# Side-chain changes in a minibinder against a fungal PARP domain

The starting design was a 65-residue minibinder set against a PARP catalytic domain-containing protein from Agaricales.

Target sequence: MAYFQYRDRILGDMSRLMHQTNSPNEQLLFHGTNRTCSLGEGRANTDLCQRPECYLCCIIRNSFDITKCGTKNKFRRFGTGIYTTSVSSKADDYIQDVNGNTAARALLLNRVIVGNPGRLTRNATNLLSPPTGCHSIVGEPGVDLKYEETVVYNNDAIRPAFLIIYGEEVEIPKPGPTRRKLVKAQKHDK

Starting design: MFYIDVAIVDEDVTDEMLQEAYEILKKHMKNRDLFKKPGDPDGGEEVEYYDDDNPIRIYFRRLKR

Here is the predicted structure of the unmutated complex.
């Protein structure tokens, strides 16, 4: 609920700032974080754990919290906020799997209310909020960073939407030849 | 074989968001480089689920409670 109330507020701000916008600039963006449990292992495991140190499960249960989930107390390129990216390989670099997972990796693809972004090419490590008139920071590659980053500074500006589980299967028995595809060609989804 | 499985974790996901997520993930798979995995060369490998004329399949499911 707080996400949608925030979105309506940002939509109002965008209308005032731009006169004719009807969009809060909502985007789907990746976030990688640490996992201490077996969520996603064995392809079908979607059981969330209750461990407070498992930031992946914490975010799925409770959404993002700048003070708790997905963040450590350390300075970041654009200060204290929730970091996302449109580049899946960049988000993959942030994955920390404490239990030595076999082959499955996990990312979040999130709804993010970008609003009016402040665009930066250089570090601004002391930020606690976006510049006046902005709702987020978008870091543009080419000077201090290699990959685009989008940072929000309000817990209500982001919520998880999809858990992406990916990897390489270890020794799956192959179906028979193409005849099986013709007769039962559908991969059952779930 | 490389795979992508998707669990829907937001109760308020619309059909439009599902389609958008599908297109994002399909684009990343076609670029061959976007999801690293153990043992891949830097830059990844081609990632397709094969069936006759439909080489990419991404499965969406609701998060199990």
């Amino acid at each position: 609920m707080a996400y949608f109330q925030y979105r309506d507020r940002i939509l109002g701000d965008m209308s005032r700032l731009m006169h004719q916008t009807n969009s809060p600039n909502e985007q789907l963006l990746f976030h990688g974080t640490n996992r201490t449990c077996s969520l996603g292992e064995g392809r079908a495991n979607t059981d969330l754990c209750q461990r407070p140190e498992c930031y992946l499960c914490c975010i799925i249960r409770n959404s993002f919290d700048i003070t708790k989930c997905g963040t450590k107390n350390k300075f970041r390129r654009f200060g204290t906020g929730i970091y996302t990216t449109s580049v899946s390989s960049k988000a993959d670099d942030y994955i920390q799997d404490v239990n030595g997972n076999t082959a499955a990796r996990a990312l979040l693809l999130n709804r993010v209310i970008v609003g009016n972004p402040g665009r930066l090419t250089r570090n601004a490590t002391n930020l606690l909020s976006p510049p006046t008139g902005c709702h987020s920071i978008v870091g543009e590659p080419g000077v201090d960073l290699k990959y685009e980053e989008t940072v929000v500074y309000n817990n209500d500006a982001i919520r998880p939407a999809f858990l992406i589980i990916y990897g390489e299967e270890v020794e799956i028995p192959k179906p028979g030849p193409t005849r099986r595809k013709l007769v039962k060609a559908q991969k059952h989804d779930k | 074989m490389f795979y992508i499985d998707v669990a829907i974790v937001d109760e308020d996901v619309t059909d439009e968001m599902l389609q958008e997520a599908y297109e994002i993930l399909k684009k990343h798979m076609k670029n061959r480089d976007l999801f690293k995995k153990p043992g891949d060369p830097d830059g990844g490998e081609e990632v397709e689920y094969y069936d006759d004329d439909n080489p990419i399949r991404i499965y969406f499911r609701r998060l199990k409670r």

The binder's first strand and flanking loops formed backbone hydrogen bonds along the target from Ala161 to Glu169. Binder Val6, Ile8, Met17, Leu18, Ala21 and Phe60 gathered around target Phe162, while the binder's helix also covered target Leu28 and Phe30. Nearby, binder Asp10 formed salt bridges with target Arg111 and Arg159.

All structures and changes in binding described here were predicted, not measured.

## Mutant 1: M1G, Y3M, D5R

With M1G, Y3M and D5R, the mutant scored level with the starting design, which remained the running best. Binder Met3 kept little of the tyrosine's packing, and Arg5 traded a salt bridge with target Arg43 for a hydrogen bond to target Gly40. All three positions kept their backbone hydrogen bonds, which may have cushioned the losses.

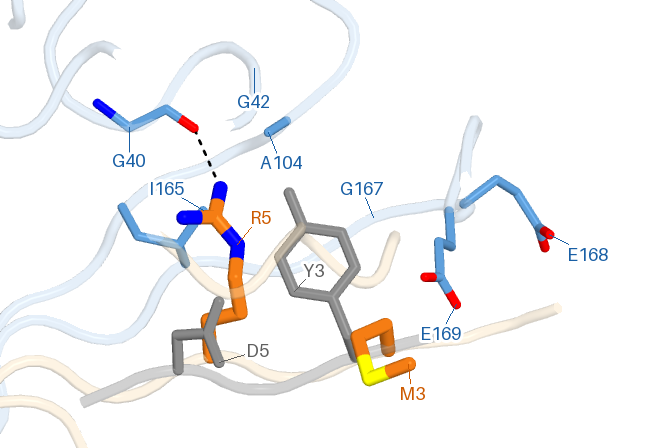
Y3M and D5R, with old side chains in gray, new ones in orange, and target residues, including Gly40, Ile165 and Glu169, in blue. Only one of the repeated predictions is pictured each time, with dashes for its possible hydrogen bonds; the text counts only contacts that most of the models share.

## Mutant 2: F2R, E20D, H28E

F2R, E20D and H28E left the modelled interaction about as strong as before and were not kept. Binder Arg2 gave up packing against target Tyr166 and Gly167, and the shorter Asp20 hardly reached target Leu28. Binder Glu28 added a hydrogen bond to the backbone of target Ser88, possibly compensating.

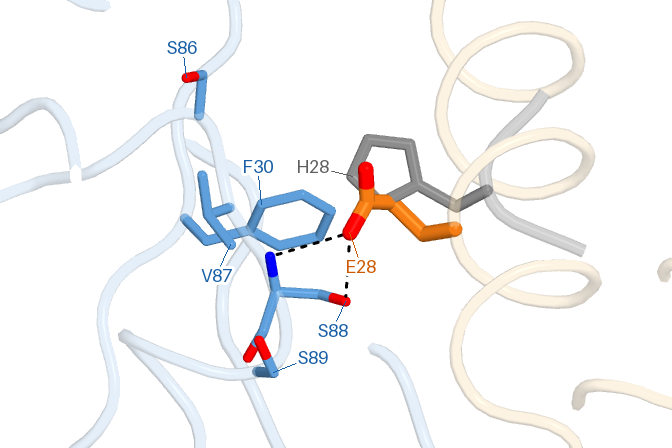
H28E beside target Phe30 and Ser88.

## Mutant 3: D10M, L34K, Y59L

The mutant carrying D10M, L34K and Y59L scored below the running best. In the binder's loops, neutral Met10 lost the salt bridges to target Arg111 and Arg159, and Lys34 lost hydrogen bonds to target Ser88 and Ser89. Either loss could explain the decline, whereas binder Tyr59 had made little contact.

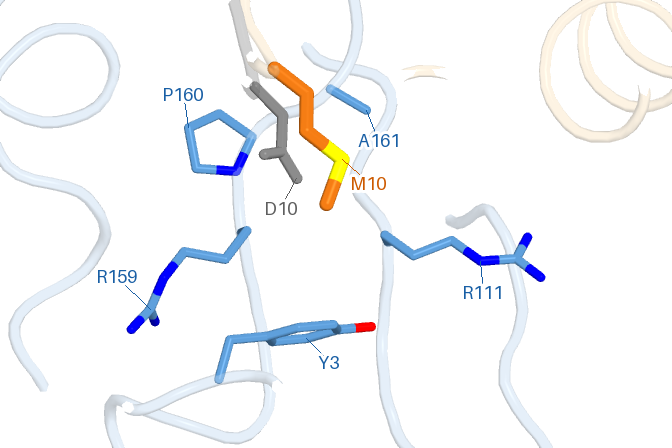
D10M near target Arg111 and Arg159.

## Mutant 4: A7L, V9I, H28A

A7L, V9I and H28A strengthened the modelled interaction, and this mutant became the running best. On the binder's first strand, Leu7 reached target Thr46 as well as Leu163. Just beyond it, Ile9 kept valine's contacts and added target Leu163. Both retained their backbone hydrogen bonds. Fuller hydrophobic packing plausibly outweighed the loss of binder His28's contacts with target Phe30 and Ser88, although no change was tested alone.

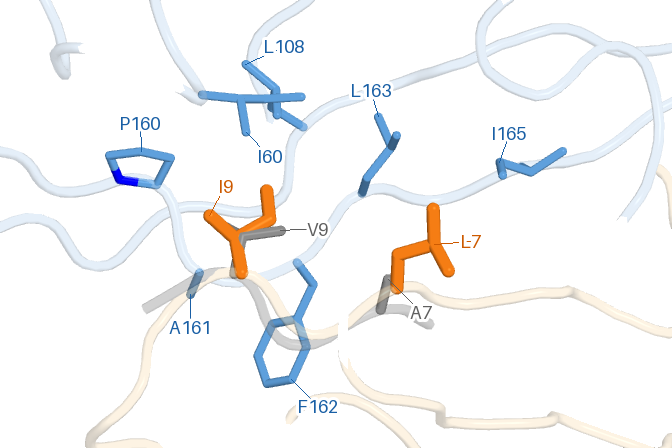
V9I and A7L with target Ile60, Phe162 and Leu163.

## Mutant 5: E23D, F35Y, Y50H

Adding E23D, F35Y and Y50H made no appreciable difference to predicted binding, so the running best stood. Binder positions 23 and 50 had little or no target contact before or after. Loop residue Tyr35 gained a hydrogen bond with target Gly167, but through its backbone rather than its new hydroxyl.

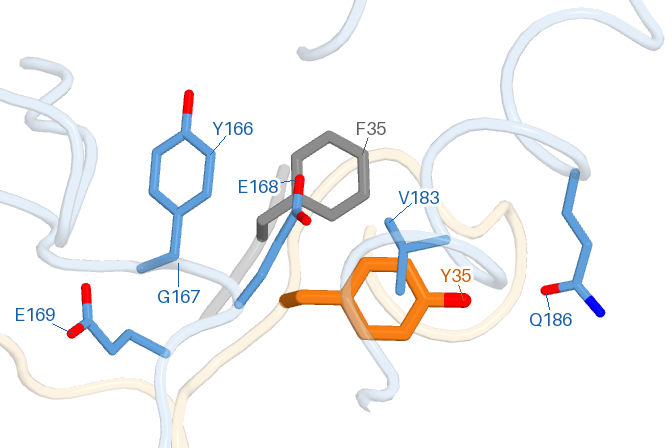
F35Y near target Tyr166 and Gly167.

## Mutant 6: D10E, K36Q

With D10E and K36Q, the mutant scored above the running best and replaced it. Binder Glu10 preserved the salt bridges to target Arg111 and Arg159, and its extra methylene may have eased their geometry. Binder Gln36 only brushed the target, where lysine had made no lasting contact. The binder also shifted: its Asp33 gained hydrogen bonds to target Ser88 and Ser89, while its Asp12 lost a salt bridge to target Arg159. The credit could not be divided between the changes.

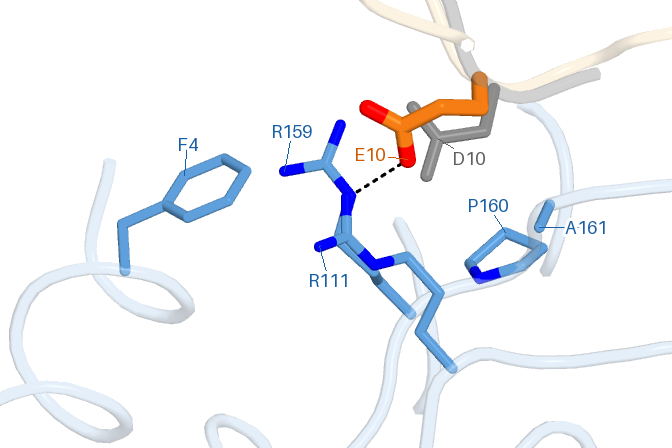
D10E beside target Arg111, Arg159 and Ala161.

## Mutant 7: Y3M, D5R

On this new background, Y3M and D5R made the modelled interaction much weaker. Binder Met3 packed against target Val170 and Arg5 paired with target Glu168, but the binder moved, parting its Leu7 from target Thr46 and breaking its Asp33 bond to target Ser88. Both changes had been tolerated in mutant 1, so their effect apparently depended on the surrounding sequence.

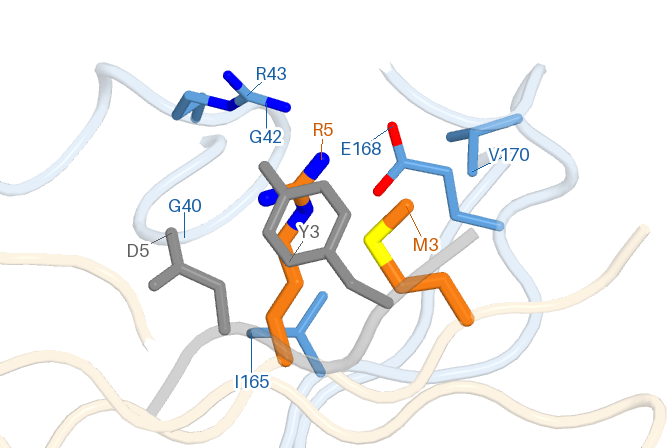
D5R and Y3M among target Arg43, Glu168 and Val170.

## Mutant 8: Y3M, R32F, F60L

The combination of Y3M, R32F and F60L scored far below the running best. Binder positions 3 and 32 had only grazed the target, but Phe60, on the third strand, had rested against target Phe162. Leucine made no such contact, suggesting that lost aromatic packing contributed.

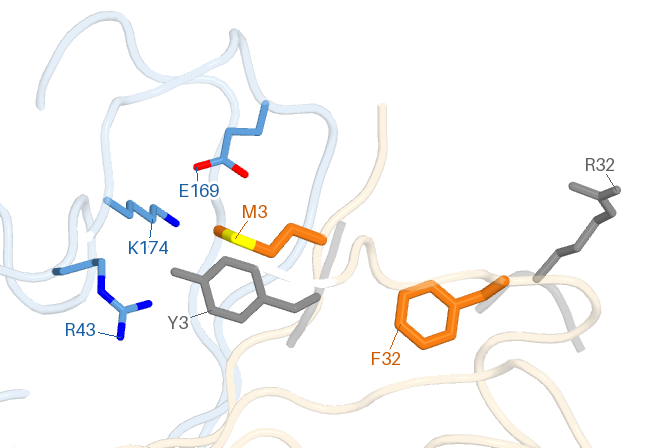
Y3M and R32F with target Arg43, Glu169 and Lys174.

## Mutant 9: I8L, L25A

I8L with L25A was expected to give a much weaker binder. Binder Leu8 still met target Phe162, but shortening helix residue 25 removed its packing against target Phe30 and Ile164. Binder Leu18 and Phe60 also came away from target Phe162, so the hydrophobic cluster probably loosened.

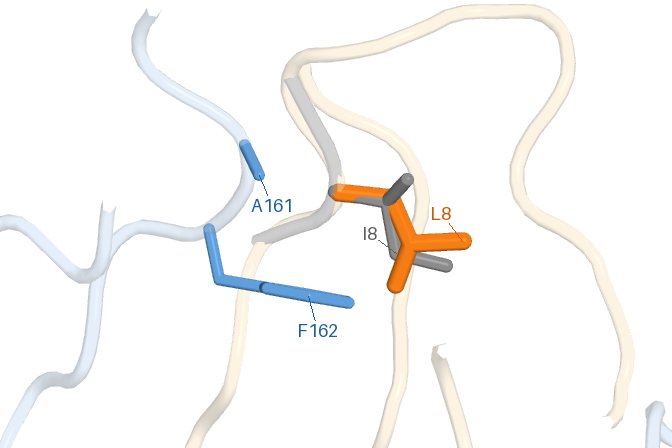
I8L next to target Ala161 and Phe162.

## Mutant 10: D5R, I24R

After D5R and I24R, the modelled interaction weakened sharply. Binder Ile24 had covered target Leu28 and Phe30, whereas arginine offered only a hydrogen bond to that leucine's backbone. A charged group likely suited this nonpolar patch poorly. Binder Arg5, despite bonding to target Gly40, may also have contributed.

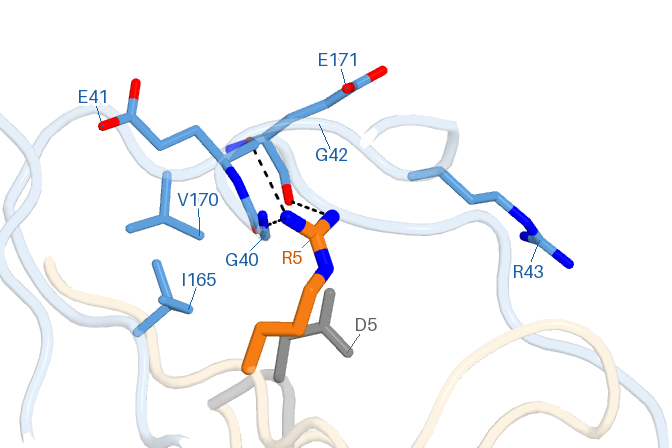
D5R near target Gly40, Arg43 and Ile165.

## Mutant 11: F2M, E20W, R65K

F2M, E20W and R65K scored about the same as the running best and were not carried forward. On the binder's helix, Trp20 spread across target Glu26, Gln27 and Leu28, while binder Met2 lost phenylalanine's contacts with target Val170 and Pro173. These effects may have cancelled. Binder position 65 stayed out of the interface.

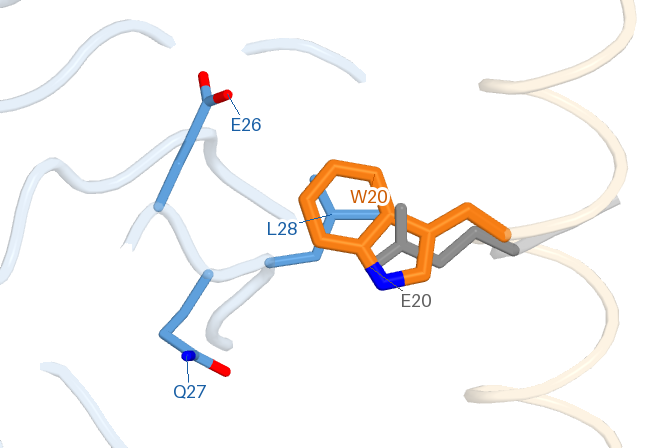
E20W alongside target Glu26, Gln27 and Leu28.

## Mutant 12: V6A, F60M

Together, V6A and F60M greatly weakened the modelled interaction. Binder Val6 had packed against target Phe162 and Ile164, but alanine only skimmed that strand. Binder Met60 also lost contact with target Phe162, so both changes plausibly left the same ring less well covered.

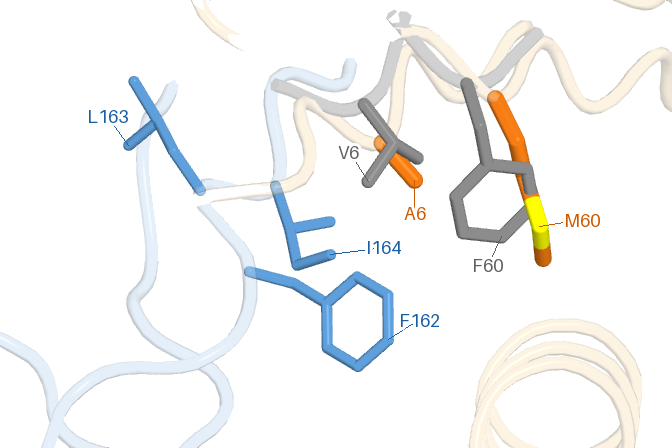
V6A and F60M with target Phe162, Leu163 and Ile164.

## Mutant 13: I9V, G43I, Y50D

A mutant with I9V, G43I and Y50D fell far below the running best in predicted binding. Restoring binder Val9 removed its contact with target Leu163, consistent with mutant 4. Binder Ile43 and Asp50 made no lasting target contact, but might have disturbed the fold; one lost methyl group need not explain the whole drop.

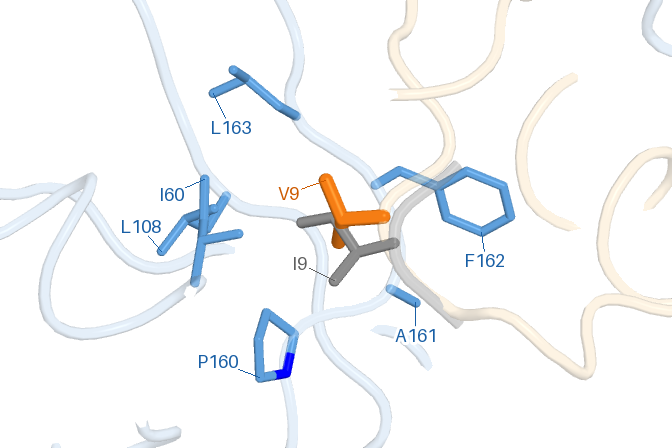
I9V among target Ile60, Phe162 and Leu163.

## Mutant 14: Y3M, A21L, R32F

Y3M, A21L and R32F gave what was expected to be a far weaker binder. Binder Met3 and Phe32 found contacts with target Ile172 and Tyr166, respectively. On the binder's helix, Leu21 still met target Phe162, but Leu18 lost that ring and Leu25 lost target Phe30. The added bulk may have propped the helix away.

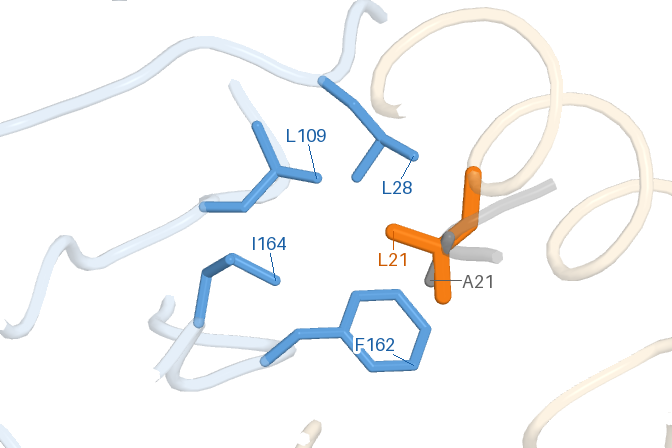
A21L near target Leu28, Leu109 and Phe162.

## Mutant 15: A21M, D51F, K64S

With A21M, D51F and K64S, the design scored far below the running best. Binder Met21 added contact with target Leu109, Ser64 bonded to target Thr46 and Asp47, and binder Phe51 stayed clear of the interface. These gains did not explain the result. The binder shifted, however, and crowding at its position 21 would fit both this mutant and the previous one.

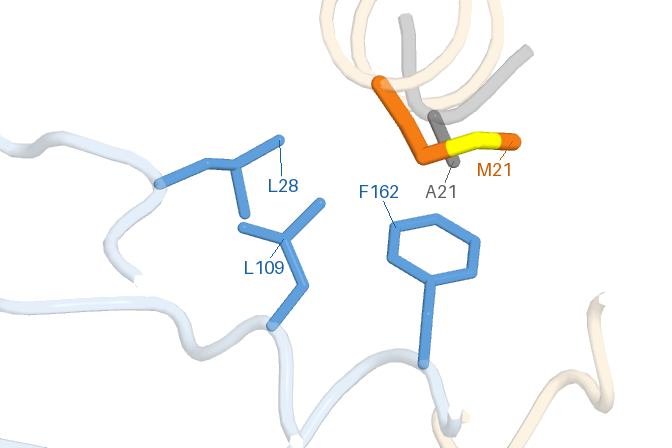
A21M with target Leu28, Leu109 and Phe162.

## Mutant 16: I4A, D5Y, F60L

I4A, D5Y and F60L left the modelled interaction much weaker. Binder Tyr5 gained packing against target Ile165, but binder Ala4 no longer reached target Tyr166, and binder Leu60 again missed target Phe162. Every replacement of binder Phe60 accompanied a large decline, though always alongside other changes.

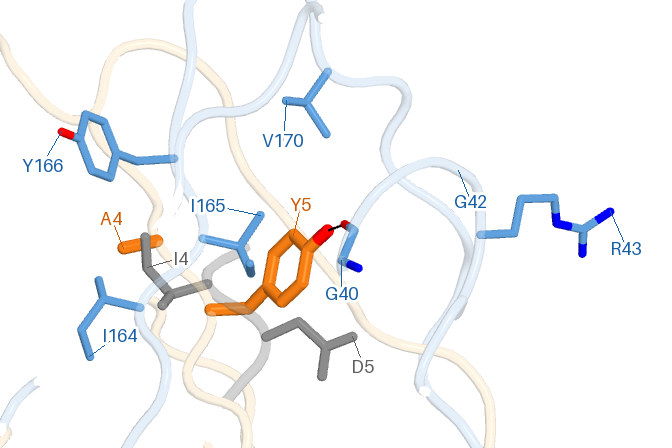
D5Y and I4A near target Arg43, Ile165 and Tyr166.

## A7L, V9I, D10E, H28A and K36Q together

The best design overall was mutant 6, which included the changes from mutant 4. It scored far above the starting design, and its interface was predicted with confidence.

Final sequence: MFYIDVLIIEEDVTDEMLQEAYEILKKAMKNRDLFQKPGDPDGGEEVEYYDDDNPIRIYFRRLKR

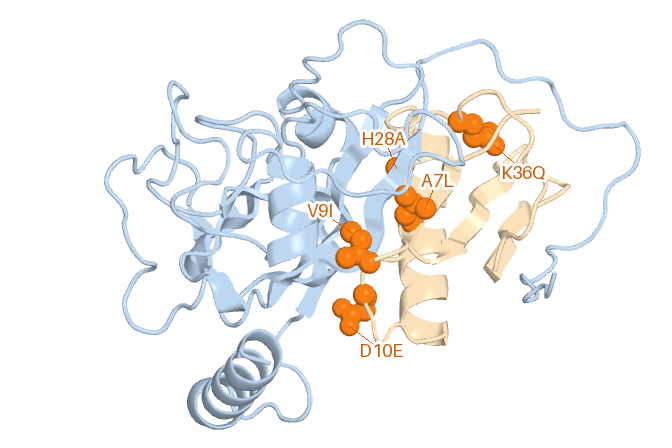
The final complex, with the target in pale blue, the binder in pale orange, and side chains that differ from the start as orange spheres.

The predictions favored a binder that paired its backbone with the target strand from Ala161 to Ile165 and covered the neighboring hydrophobic surface. On the binder, this meant large aliphatic side chains at positions 7 and 9, Val6 and Phe60 against target Phe162, and nonpolar Ile24 and Leu25 over target Phe30. They also favored a small residue at binder position 21 and an acid at position 10, glutamate in the best design, facing target Arg111 and Arg159.

Binder positions 2, 20 and 28 appeared more tolerant. As far as grouped changes could show, the predictions argued against neutralizing binder position 10, enlarging Ala21, charging position 24 or trimming the hydrophobic cluster, and, in the final background, against replacing binder Asp5.